# A nanobody against a Streptomycetaceae DUF2267 protein

The binder covers a surface of helices and loops on a DUF2267 domain-containing protein from Streptomycetaceae, where hydrophobic side chains lie among acidic ones. All structures and binding effects here are computed, not measured.

Target sequence: MTISREDFLARVVERGEYRGDAEADHAARVVLALLGEHLVGGERAELAESLPETYASLLRDARPTGEALTAERFVEAVVGWIDGATPATAQWDIGAVLSTLADLAPDELIGRVLDQLPDGYDLLFGHPLPA

Starting nanobody (VHH): QVQLVESGGGLVQAGDSLRLSCAASGLTFSYVDMGWFRQAPGREREFVASIYALGGSTYGTDSVKGRFAISRDNAKNTMYLQMNSLKPEDTAVYYCAAEVVETRYDVKYYWGQGTQVTVSS

Numbering is sequential along each chain, without an antibody scheme. Mutations are always in the binder, and each candidate is built on and compared with the running best.

## CDR1 and CDR3 contacts

Per the model, p.Tyr31Arg probably impairs recognition of the target. Binder Tyr31 lies against target Leu123, Gly126 and Pro128 and hydrogen-bonds to the Leu123 backbone. The arginine variant has no reliable placement, perhaps because this nonpolar patch suits a ring better than a flexible, charged chain.

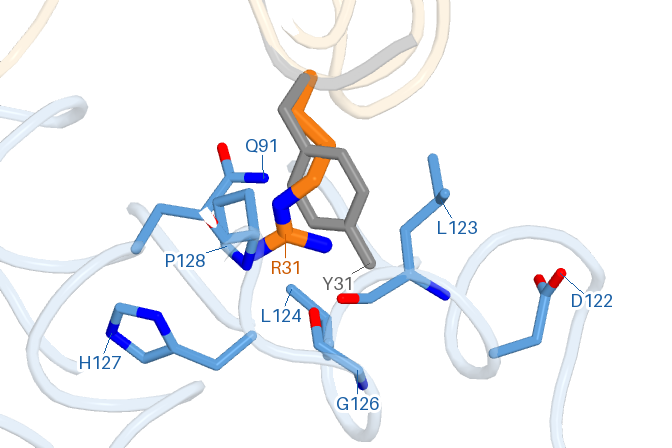
p.Tyr31Arg overlaid on the earlier pose near target Leu123 and Pro128, with the old side chain gray, the new one orange and target residues blue. These views use one predicted model apiece and draw its polar contacts as dashes; the discussion ignores those that don't recur across predictions.

The p.Glu102Tyr variant is predicted to be less able to bind the target. Binder Glu102 only grazes target Trp92, so the contacts do not explain why tyrosine leaves the pose uncertain.

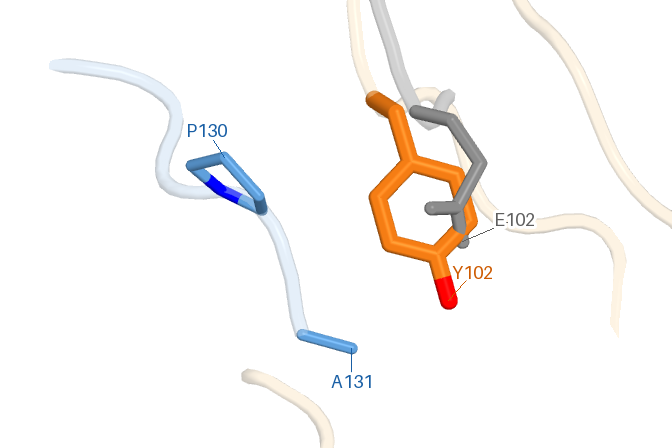
p.Glu102Tyr with target Pro130 and Ala131.

The p.Tyr105Leu variant looks, computationally, like a much worse binder than the running best. Binder Tyr105 rests on target Tyr18, Arg19 and Glu23, hydrogen-bonding to Glu23 and the Arg19 backbone. Leucine offers neither ring nor hydroxyl, and no dependable complex emerges.

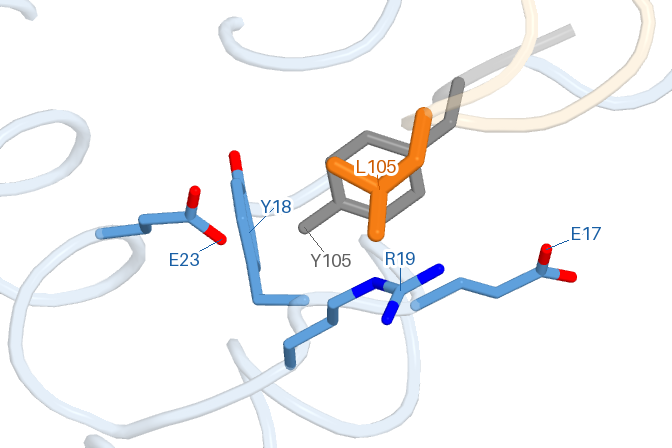
p.Tyr105Leu with target Tyr18, Arg19 and Glu23.

p.Arg104Pro in the binder: likely a better binder than the running best, by prediction. Arg104 contacts target Tyr18, Thr89 and Trp92 and forms a salt bridge with Asp93. Proline gives up that bridge and sits against target Gly16, Tyr18 and Trp92, while binder Tyr31 gains a hydrogen bond to the target's His127 backbone. A compact ring may suit these aromatic neighbors and stiffen CDR3. This candidate becomes the running best.

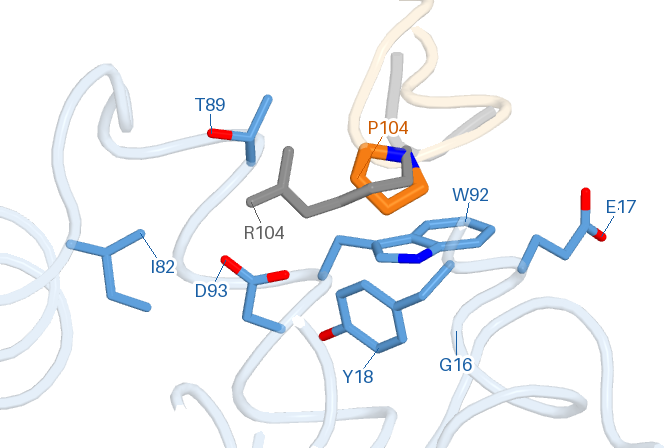
p.Arg104Pro with target Gly16, Tyr18, Trp92 and Asp93.

## Across the three binding loops

It would seem that p.Tyr31Arg/p.Leu54Trp leaves predicted affinity much lower. Binder Leu54 in CDR2 nestles among target Ala71, Glu72, Val75, Gln91, Gly120, Leu123 and Leu124, a largely hydrophobic site. The double mutant cannot be placed reliably, and the two effects cannot be separated here.

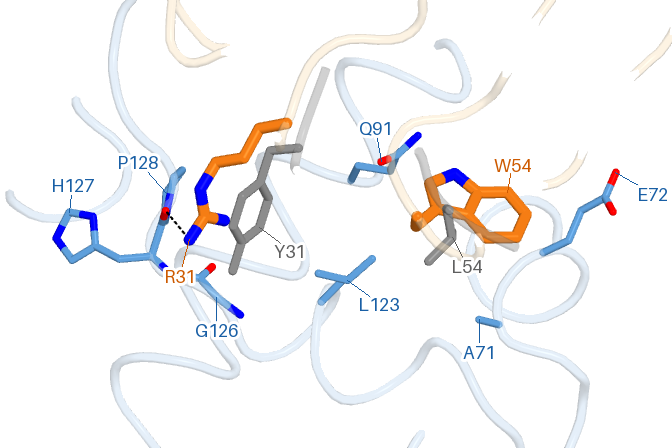
p.Tyr31Arg/p.Leu54Trp with target Ala71, Glu72, Leu123 and Pro128.

Per the model, p.Glu102Tyr on the Pro104 background probably impairs recognition severely. The glutamate merely brushes target Glu17 and Trp92, and the variant's unresolved pose again has no clear cause.

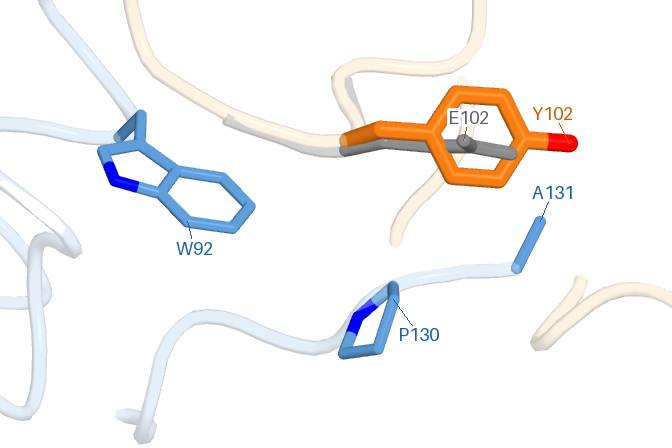
p.Glu102Tyr with target Trp92, Pro130 and Ala131.

The p.Tyr31Arg variant of this background is expected to be far less able to bind. The binder loses a ring that spans target Leu123, Gly126, His127 and Pro128, and arginine supports no trustworthy arrangement in its place.

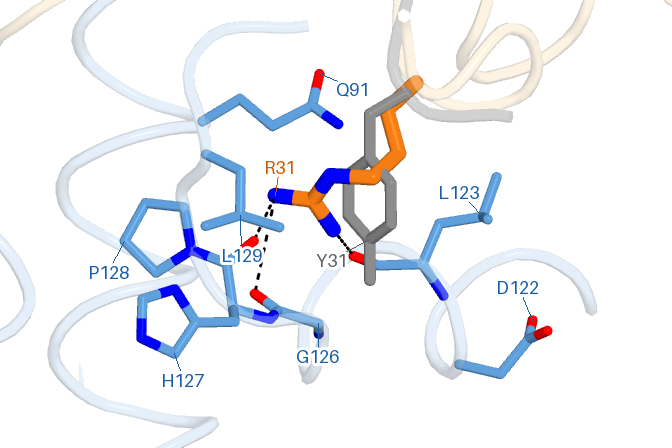
p.Tyr31Arg with target Leu123, Gly126, His127 and Pro128.

The p.Asp33Tyr/p.Glu102Tyr variant looks like a worse binder than the running best in the model. Binder Asp33 has no lasting contact, whereas Tyr33 reaches target Pro87. Tyr102, like the glutamate, only skims target Glu17 and Trp92. The pose shifts: binder Tyr52 meets target Glu72, and binder Glu99 touches target Ala88 and hydrogen-bonds to Thr86. However, binder Thr28 loses its packing on target Pro128, and binder Tyr31 leaves target Leu123 and Gly126. The gains apparently fail to cover the losses.

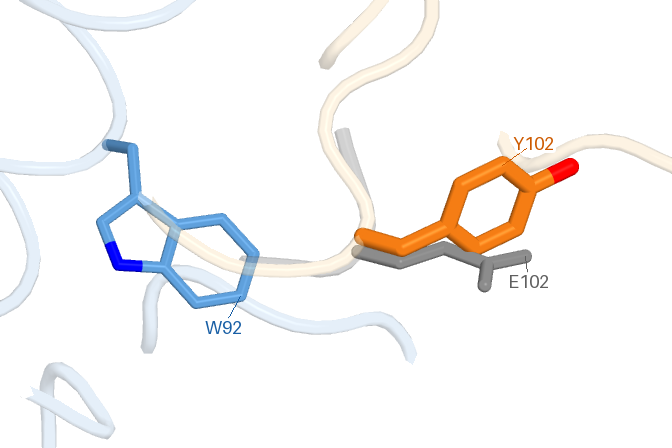
p.Glu102Tyr with target Trp92.

p.Pro104Asp in the binder: likely a far poorer binder than the running best, as computed. Proline's fit against target Gly16, Tyr18 and Trp92 gives way to an uncertain pose. Unlike proline or arginine, aspartate offers little nonpolar surface, and nearby target Glu17 and Asp93 may repel it.

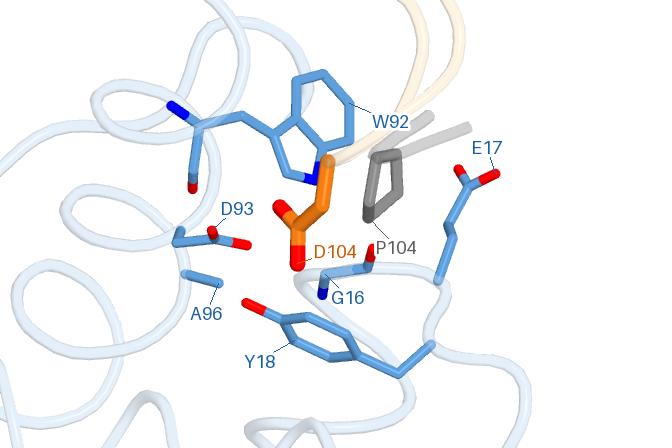
p.Pro104Asp overlaid on the earlier pose near target Glu17, Tyr18, Trp92 and Asp93.

It would seem that p.Asp33Tyr alone leaves modelled affinity much lower. The aspartate has no stable target contact to lose, so the contacts do not account for the variant's unsettled placement.

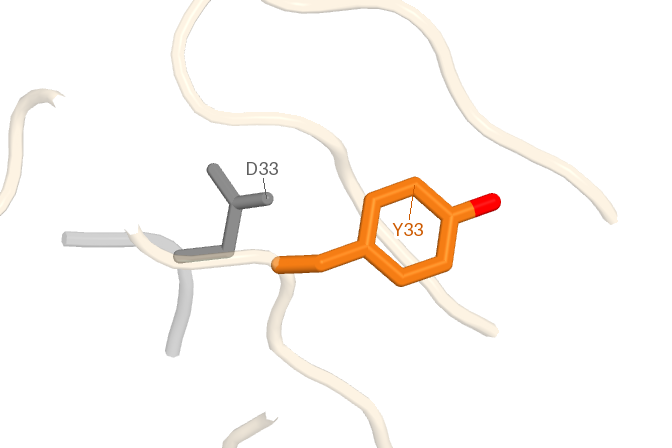
p.Asp33Tyr, with no target residue close enough to be drawn.

## The target's Arg19 and Glu23

Per the model, p.Tyr105Asp probably impairs recognition greatly. Binder Tyr105 hydrogen-bonds to target Glu23 and the Arg19 backbone, and no credible pose remains with aspartate. It is presumably too short, and its carboxylate cannot donate these bonds.

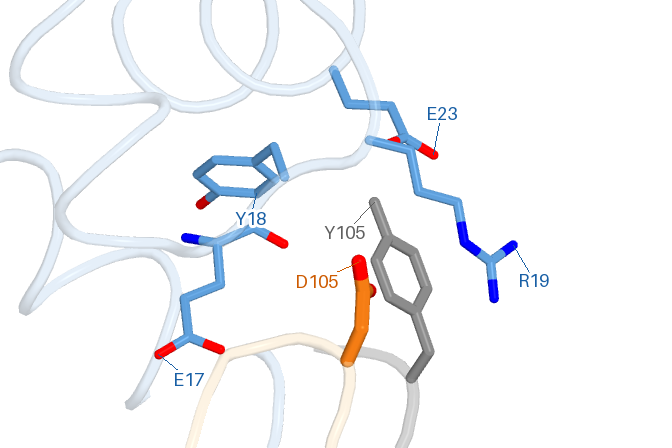
p.Tyr105Asp overlaid on the earlier pose near target Arg19 and Glu23.

The p.Tyr105Leu variant, now with Pro104, is predicted to be much less able to bind. The same hydrogen bonds are forfeited and the complex is poorly defined. Since neither a charged nor a hydrophobic replacement serves, the site seems to need tyrosine's reach and hydroxyl.

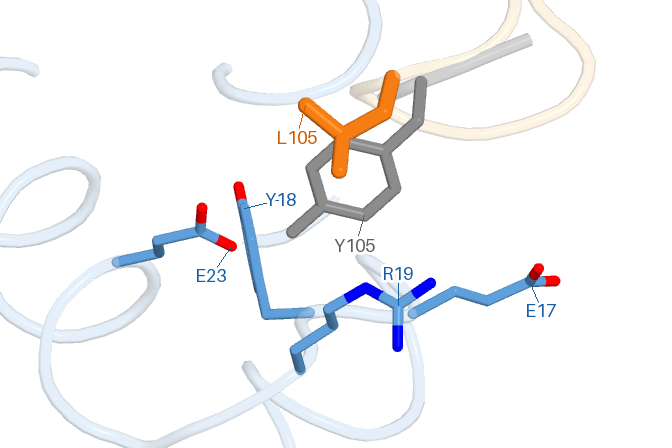
p.Tyr105Leu with target Tyr18, Arg19 and Glu23.

## The target's Glu72, Pro87 and C-terminal tail

The p.Leu54Trp/p.Glu102Tyr variant looks, in the calculation, far worse than the running best. It replaces the binder's well-packed leucine beside target Val75 and Leu123 along with a peripheral glutamate. No firm binding mode appears, and neither mutation can be singled out.

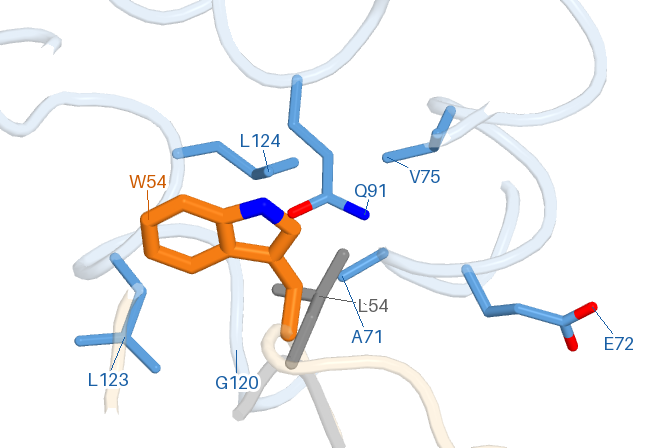
p.Leu54Trp with target Ala71, Glu72, Val75 and Leu123.

p.Thr28Ile in the binder: a much poorer binder than the running best, by prediction. Thr28 touches target Pro128 and hydrogen-bonds to its backbone. Isoleucine keeps the branched shape without the hydroxyl, which may be why the pose becomes doubtful.

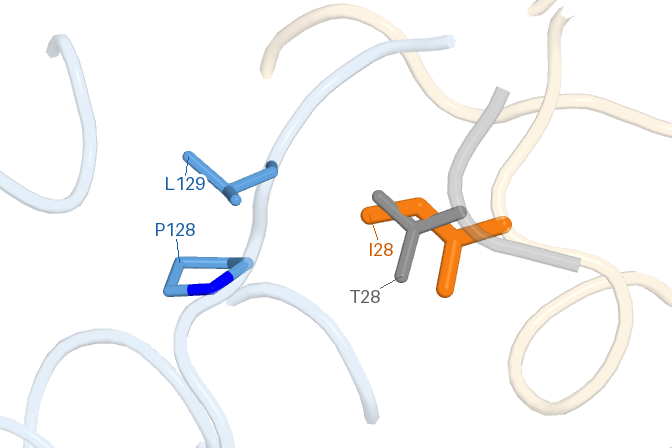
p.Thr28Ile with target Pro128 and Leu129.

It would seem that p.Tyr31Arg/p.Asp33Tyr leaves computed affinity lower. The binder's ring beside target Leu123 and Pro128 is gone, and neither new residue can be located with assurance. Each mutation is also unfavorable alone on this background.

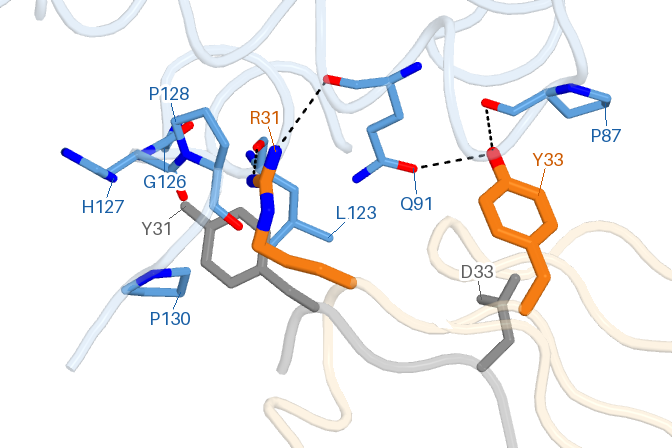
p.Tyr31Arg/p.Asp33Tyr with target Pro87, Leu123 and Pro128.

Per the model, p.Asp33Tyr/p.Leu54Trp probably enhances recognition of the target. Binder Trp54 keeps the leucine's contacts and adds a hydrogen bond to target Glu72, which an indole NH can donate. Binder Tyr33 gains target Pro87, and binder Tyr52 settles against target Glu72, Val75 and Pro87. Binder Thr28 loses its packing on target Pro128, and binder Tyr31 on target Leu123 and Gly126. The aromatic residues may support one another, but Trp54 is never tested alone, so the credit belongs to the pair. Both are carried forward.

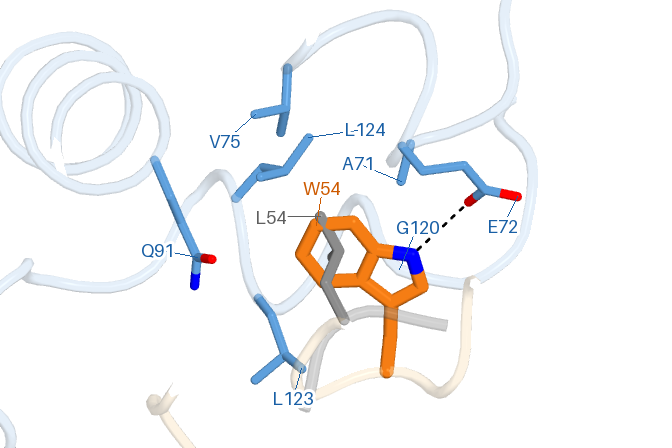
p.Leu54Trp with target Glu72, Val75, Leu123 and Leu124.

The p.Gly56Arg variant of this new running best is expected to be far less able to bind. Binder Gly56 makes only glancing contact with target Glu72. Arginine might seem a natural partner for that acid, yet it yields no convincing pose. The CDR2 turn may need glycine's small size or backbone freedom.

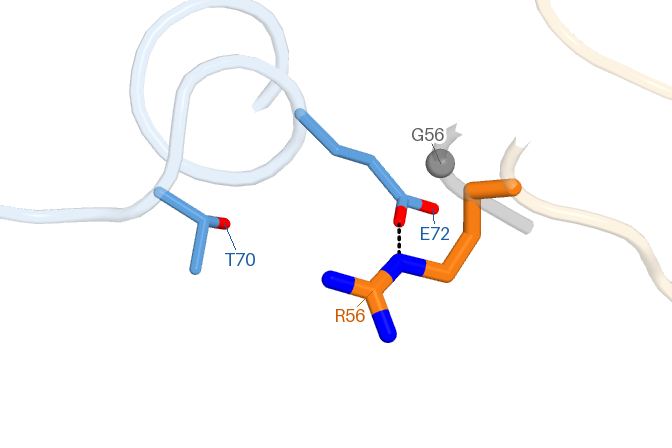
p.Gly56Arg with target Thr70 and Glu72.

The p.Glu102Tyr variant, with Tyr33 and Trp54 present, looks like a better binder than the running best in the model. Where the glutamate grazes target Glu17 and Trp92, tyrosine lies against the target's terminal Ala131. That modest contact does not fully explain the reversal, though the other mutations may position the ring to reach it. This mutation is kept.

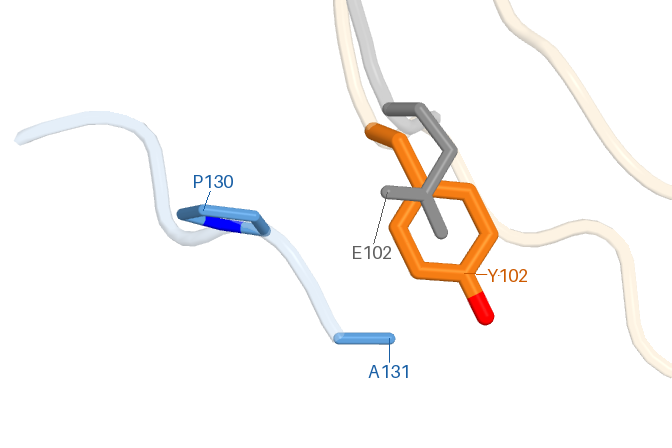
p.Glu102Tyr with target Pro130 and Ala131.

## The complex

The overall best carries p.Asp33Tyr/p.Leu54Trp/p.Glu102Tyr/p.Arg104Pro. It is predicted to bind far better than the starting design, with a confidently modelled interface.

Final nanobody: QVQLVESGGGLVQAGDSLRLSCAASGLTFSYVYMGWFRQAPGREREFVASIYAWGGSTYGTDSVKGRFAISRDNAKNTMYLQMNSLKPEDTAVYYCAAEVVYTPYDVKYYWGQGTQVTVSS

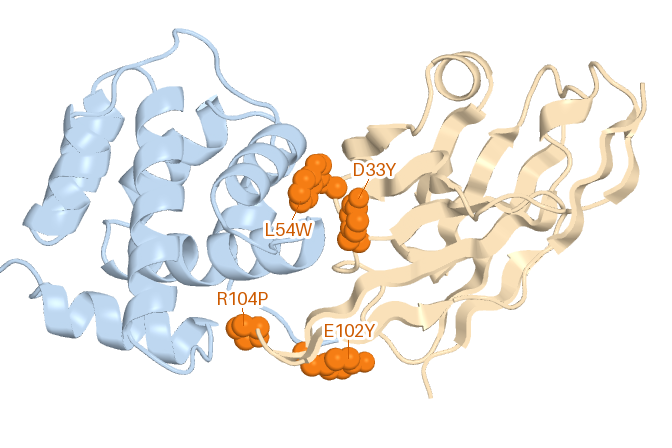
The final complex, with the target pale blue, the binder pale orange and side chains that differ from the start as orange spheres.

## What this target wants

The predictions favor rings against nonpolar surfaces, supported by well-placed hydrogen bonds. In CDR3, they favor binder Tyr105 bonding to target Glu23 and the Arg19 backbone, and compact Pro104 against target Tyr18 and Trp92. Binder Val101 covers target Ala88, Thr89 and Trp92, and binder Glu99 bonds to target Thr86, although neither is varied here.

In CDR1 and CDR2, they favor binder Tyr31 against target Leu123 and Leu129, Tyr33 and Tyr52 against target Pro87, and Trp54 in the hydrophobic site beside target Glu72. Context matters: Tyr33 and Trp54 help as a pair, and Tyr102 helps only once both are present.

On the backgrounds tried, the predictions disfavor arginine at binder positions 31 and 56, aspartate at 104 and 105, leucine at 105 and isoleucine at 28. They give charge pairing no special priority, since the design improves when proline replaces the arginine that bridges to target Asp93.